# Reshaping a minibinder against a phage head-to-tail stopper

Our target was a head-to-tail stopper protein from an unclassified tailed phage of the Caudoviricetes.

Target sequence: MQYNEMQVGDKVEIADKRTVTISKIDAHANAYDQNGKVIMADGSHGPGSREFGLIERPIPELPTELGSIISVESDNPLEQDHEYVLVSAVLSSTRVWRGINNSNTWDVGYMRKVAVERGGFKVIR

Its site combined a loop carrying the hydrophobic pair V90 and L91 with a strand running from N104 to W106, followed by D107 and the helical Y110.

We began with this 90-residue minibinder: MSAVERHVEFNLEILGRARVLAAVERDGRVHAVFAQESEDGEKAAIVVTIAPVENLHRWDEVAVIMNREEFREFVRRLRKAGRENGGEFQ

Structure prediction before any mutation:
Amino acid sequence: MQYNEMQVGDKVEIADKRTVTISKIDAHANAYDQNGKVIMADGSHGPGSREFGLIERPIPELPTELGSIISVESDNPLEQDHEYVLVSAVLSSTRVWRGINNSNTWDVGYMRKVAVERGGFKVIR
Amino acid sequence: MSAVERHVEFNLEILGRARVLAAVERDGRVHAVFAQESEDGEKAAIVVTIAPVENLHRWDEVAVIMNREEFREFVRRLRKAGRENGGEFQ
């Protein structure tokens, strides 16, 4: 990843084998590690500049409002993204994620597991 | 705990006010049938679930929602049919 692609919460590997968590991005696009120390880009360099490897980007919590819709990548690269709506189970207040364009239904905990495995989710509604 | 028992327990947790009427493992899947009441007690349902033995979180369900009188009669008839046929309709 390039220096300007970093986001707060990213876990990043730096070429000197240091792993840091981005705590802040300031108004001048400087990134800071978990101790509040600025990360040097070294990358005023052109091609061959030090590069940063994204290790992990935290995934936001799933929506909790009934009728919320999320999208996750399909496990099949030939398919469109899978969409799920948060609904109540039959005659119950228990909430489940039901597939809109797929046949899957997941309990809330399992929906998060699926979203993590597929690189996150996007809230559509 | 058997696969059937794990699946039934999970389904009961989702359905809330429910009890299992029957459950069986066949061809790598657990099939279960439940009697369920709404939280206000005014409606009831027969709920059928099916899920792979190895992944109880991937379930399908079909429900028939009834009033209480219809539900009692449906369950009574279903139990009678099961006794008289010894499960031969399975």

All the structures here, and every gain or loss in binding, came from computation rather than measurement. Each round mutated the current lead, the best design up to that point.

## Round 1: Q to M at position 36

Carrying Q to M at position 36, the binder was predicted to attach less firmly. On its second strand, Q36 had rested against target V90 and L91 and hydrogen-bonded to the V90 backbone. Methionine could not donate that bond, and no reliable binding arrangement emerged.

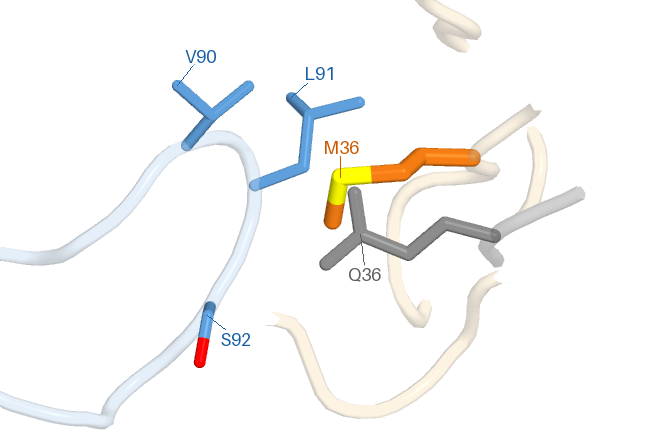
Q to M at position 36, with the old side chain gray, the new one orange, and target V90, L91 and S92 blue. Only one of the repeated predictions is pictured each time, with dashes for its possible hydrogen bonds; some don't hold up in repeat predictions, and the text doesn't count them.

## Round 2: Q to Y at position 36

Applied to the current lead, Q to Y at position 36 disfavored predicted binding. Tyrosine could donate a hydrogen bond, but its rigid ring probably put the donor out of position. Its actual contacts remained uncertain.

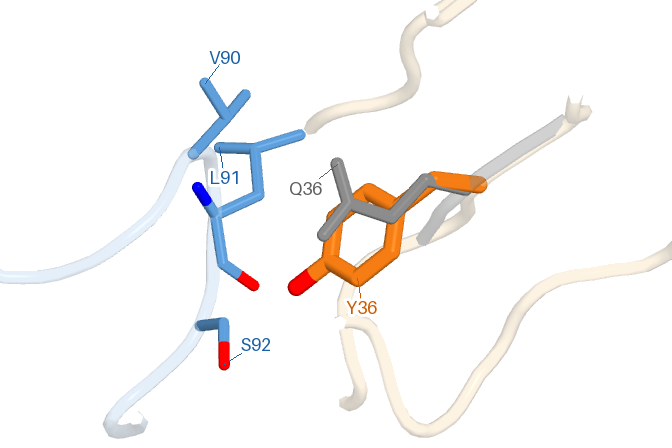
Q to Y at position 36, overlaid on the earlier pose beside target V90, L91 and S92.

## Round 3: A to L at position 63

The model suggested that A to L at position 63 left affinity lower than before. On the binder's fourth strand, A63 had touched target V90. The variant had no dependable placement, perhaps because leucine overfilled a space suited to a methyl group.

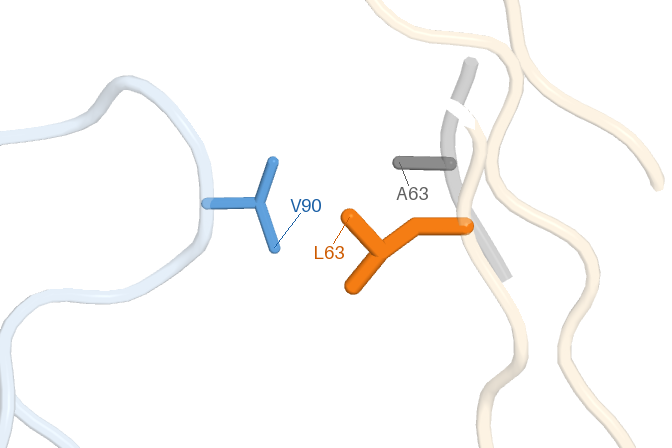
A to L at position 63, beside target V90.

## Round 4: I to G at position 14

The binder with I to G at position 14 was expected to bind less avidly than the current lead. In its first helix, I14 had leaned on target T94 while its backbone hydrogen-bonded to S92 and T94. Glycine removed the side chain and may have loosened that backbone, though the new complex was too uncertain to tell.

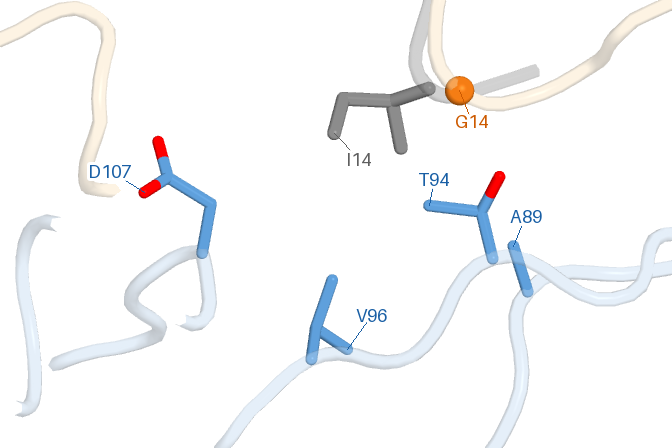
I to G at position 14, near target A89, T94, V96 and D107.

## Round 5: Q to F at position 36

With Q to F at position 36, the binder's predicted grip weakened, and its placement was unclear. Phenylalanine offered hydrophobic surface to target V90 and L91, but no backbone hydrogen bond. Together, the three substitutions suggested that both glutamine's shape and its amide mattered.

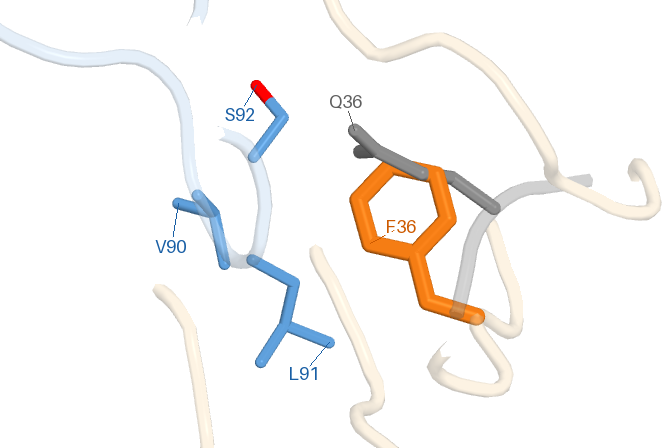
Q to F at position 36, beside target V90, L91 and S92.

## Round 6: H to F at position 57

Introducing H to F at position 57 worked against modelled binding. In a binder loop, H57 had hydrogen-bonded to target D107 and lain against Y110. Phenylalanine kept a ring without the polar nitrogens, a possible reason that no convincing complex emerged.

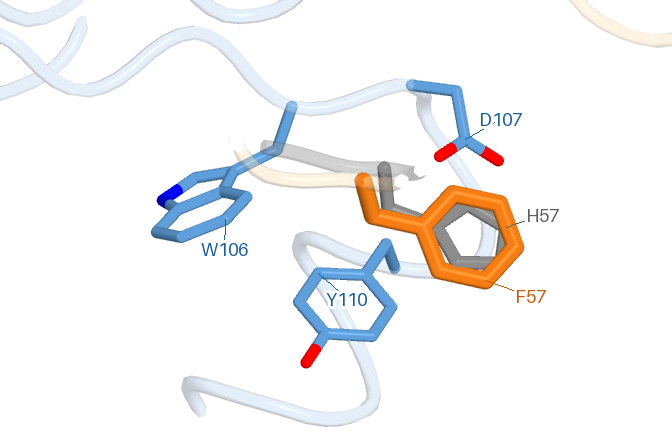
H to F at position 57, overlaid on the earlier pose beside target W106, D107 and Y110.

## Round 7: A to G at position 44

The calculations indicated that A to G at position 44 lowered affinity. Binder A44 had only grazed target L91, and the variant's contacts were unresolved, so contacts explained little. Glycine may have destabilized the third strand, where it sat.

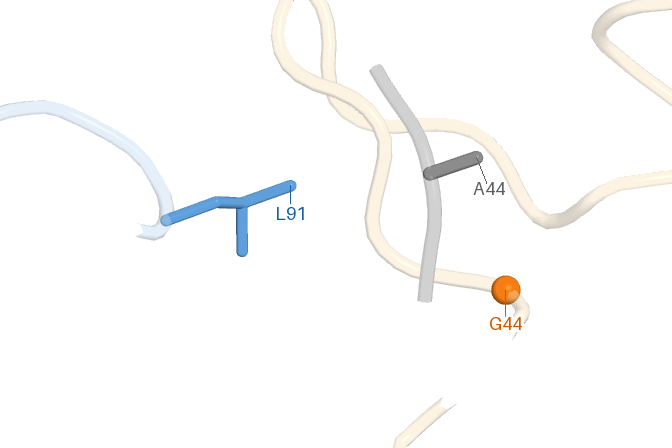
A to G at position 44, overlaid on the earlier pose beside target L91.

## Round 8: A to W at position 45

The binder with A to W at position 45 was expected to hold less tightly than the current lead. Its third-strand A45 had nestled against target L91. Tryptophan probably needed too much room, and the variant could not be placed reliably.

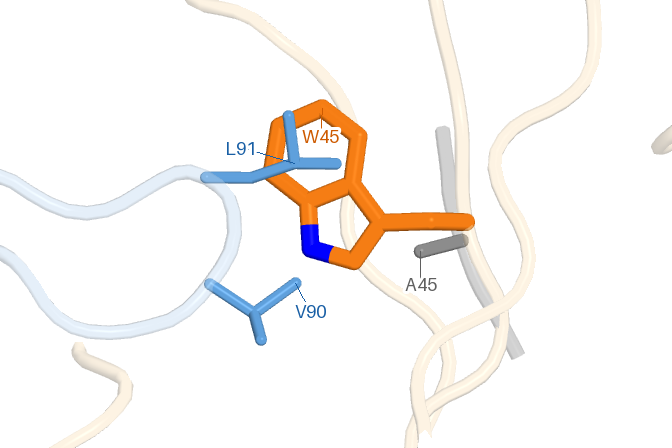
A to W at position 45, overlaid on the earlier pose beside target V90 and L91.

## Round 9: A to M at position 45

Carrying A to M at position 45, the binder was predicted to attach more weakly. No trustworthy contacts replaced alanine's fit against target L91. Even a flexible hydrophobic chain seemed too large here.

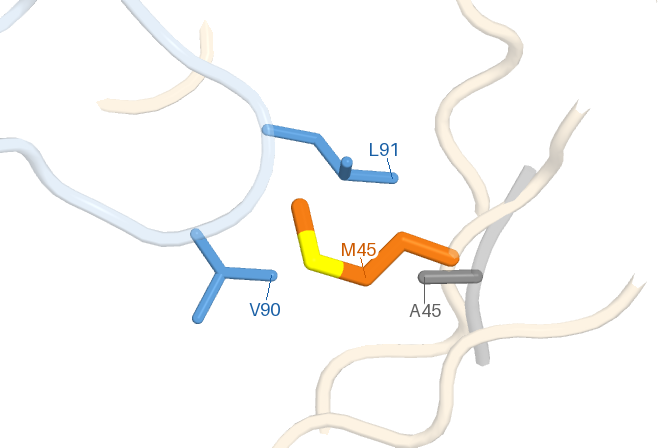
A to M at position 45, overlaid on the earlier pose beside target V90 and L91.

## Round 10: H to V at position 57

Applied to the current lead, H to V at position 57 disfavored computed binding, so we still kept the starting design. Valine could not reproduce histidine's side-chain hydrogen bond to target D107, and its branching may have constrained the binder loop. The resulting geometry was uncertain.

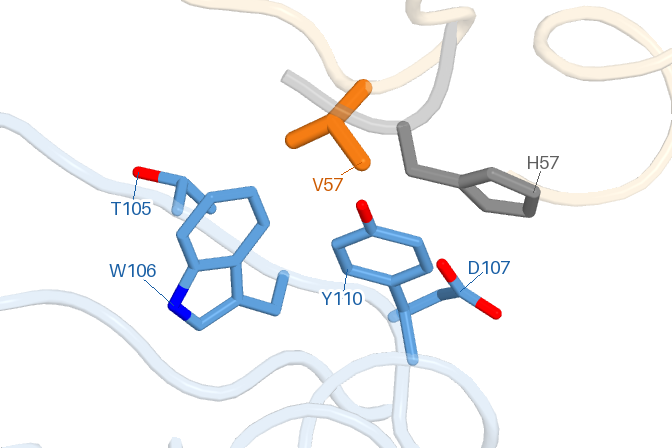
H to V at position 57, overlaid on the earlier pose near target W106, D107 and Y110.

## Round 11: N to D at position 55

The model suggested that N to D at position 55 raised affinity, and this variant became the current lead. In a binder loop, N55 had hydrogen-bonded to target Y110, whereas aspartate merely brushed W106 and Y110.

The benefit probably arose nearby. Binder W59 gained a backbone-to-backbone hydrogen bond with target T105, and binder D60 gained packing and a hydrogen bond with target S103. Binder I65 lost touch with target L91, but closer pairing of the strands may have outweighed that.

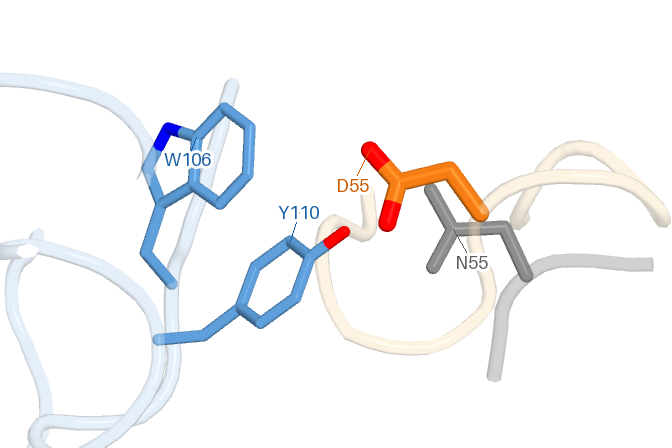
N to D at position 55, beside target W106 and Y110.

## Round 12: D to K at position 55 and W to N at position 59

The binder with D to K at position 55 and W to N at position 59 was expected to bind far less avidly than the current lead. Its fourth-strand W59 had spread across target V96, T105, W106 and D107, while D55 made only glancing contacts. No credible complex remained. Losing the large ring was a plausible cause, but could not be separated from the charge reversal.

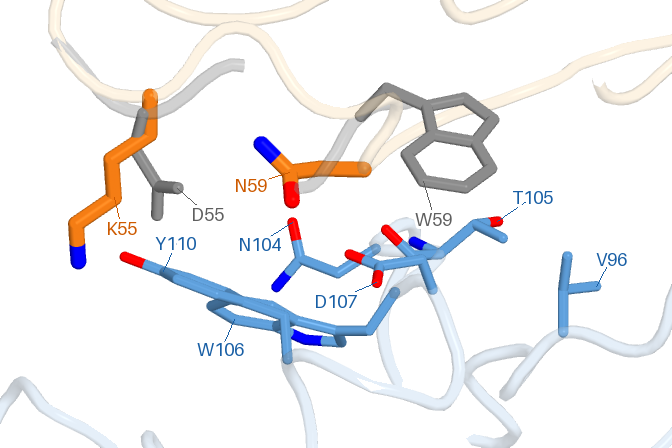
D to K at position 55 and W to N at position 59, overlaid on the earlier pose near target V96, T105, W106, D107 and Y110.

## Round 13: L to A at position 12

Carrying L to A at position 12, the binder was predicted to attach more firmly, and the mutation was kept. Neither residue made lasting target contact from this first-helix position. However, binder A45 and V47 recovered their starting contacts with target L91 and V90, respectively. The smaller side chain may have let the binder's fold settle differently.

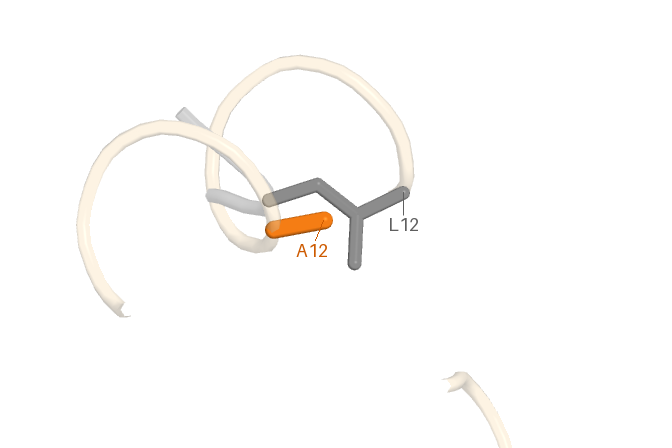
L to A at position 12, with no target residue close enough to show.

## Round 14: H to G at position 57

Applied to the current lead, H to G at position 57 strongly favored predicted binding and was carried forward. Glycine gave up histidine's side-chain contacts with target D107 and Y110, but kept a backbone-to-backbone hydrogen bond that had by then formed with D107.

Around it, binder D55 gained a hydrogen bond to target Y110, and binder D60 gained one to the backbone of target N104. Binder R58 left target N104 and met Y110. Glycine perhaps allowed a loop shape that phenylalanine and valine could not, although those had been tried in the starting design.

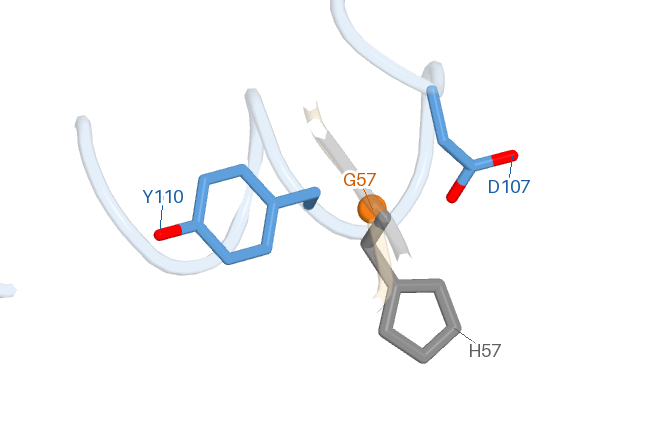
H to G at position 57, beside target D107 and Y110.

## Round 15: A to I at position 45

The model suggested that A to I at position 45 left affinity far lower than before. Alanine's contact with target L91 gave way to an unresolved interface. As with tryptophan and methionine, crowding was the likely explanation.

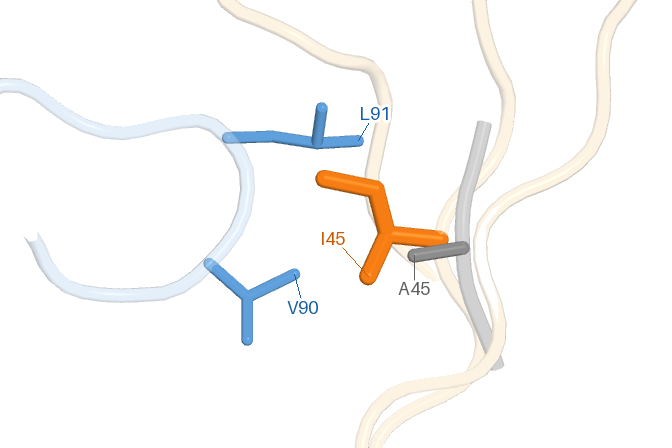
A to I at position 45, overlaid on the earlier pose beside target V90 and L91.

## Round 16: W to I at position 59

The binder with W to I at position 59 was expected to bind far less avidly than the current lead, and had no reliable placement. Isoleucine remained hydrophobic, but probably could not span target V96, T105, W106 and D107 as the broad ring had. This time, the cost of replacing tryptophan was isolated.

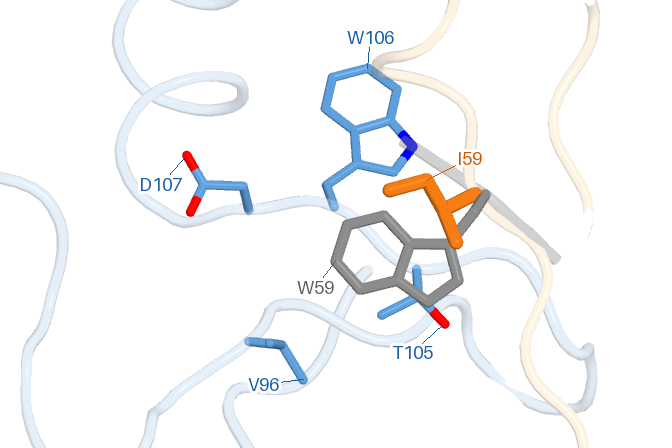
W to I at position 59, overlaid on the earlier pose beside target V96, T105, W106 and D107.

## Round 17: G to K at position 16 and P to K at position 52

Carrying G to K at position 16 and P to K at position 52, the binder was predicted to attach more firmly, and both were kept. Neither original residue had steadily touched the target. In a binder loop, K16 now skimmed target S92 and T94, while third-strand K52 still had no regular partner.

Binder D55 gained packing against target Y110, and binder D60 lost its bond to target N104. These shifts did not clearly explain the gain, and neither mutation could be credited alone.

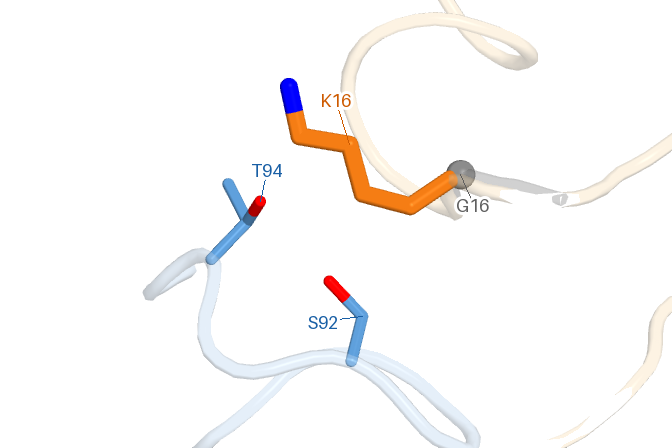
G to K at position 16, beside target S92 and T94.

## The combined mutations and what the predictions favored

The best design overall came from round 17, with a confidently modelled interface and far better predicted binding than the start. It combined L to A at position 12, G to K at position 16, P to K at position 52, N to D at position 55 and H to G at position 57.

Final sequence: MSAVERHVEFNAEILKRARVLAAVERDGRVHAVFAQESEDGEKAAIVVTIAKVEDLGRWDEVAVIMNREEFREFVRRLRKAGRENGGEFQ

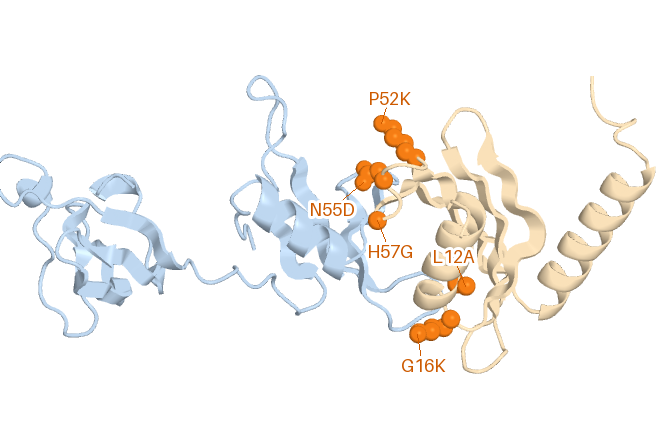
The final complex, with the target pale blue, the binder pale orange and the mutated side chains as orange spheres.

At the target's V90 and L91 loop, the predictions favored a close fit: a hydrogen-bonding glutamine at binder position 36, small alanines at 45 and 63, and I14 against target T94. Along the target's strands, they favored a broad tryptophan at binder position 59, accompanied by backbone hydrogen bonds and a salt bridge from binder E61 to target R98. Near target D107 and Y110, they favored a flexible glycine at binder position 57 and a polar aspartate at 55.

They argued against extra bulk at binder positions 45 and 63, hydrophobic or aromatic replacements at 36 and 57, glycine at 14 or 44, and giving up the tryptophan ring at 59.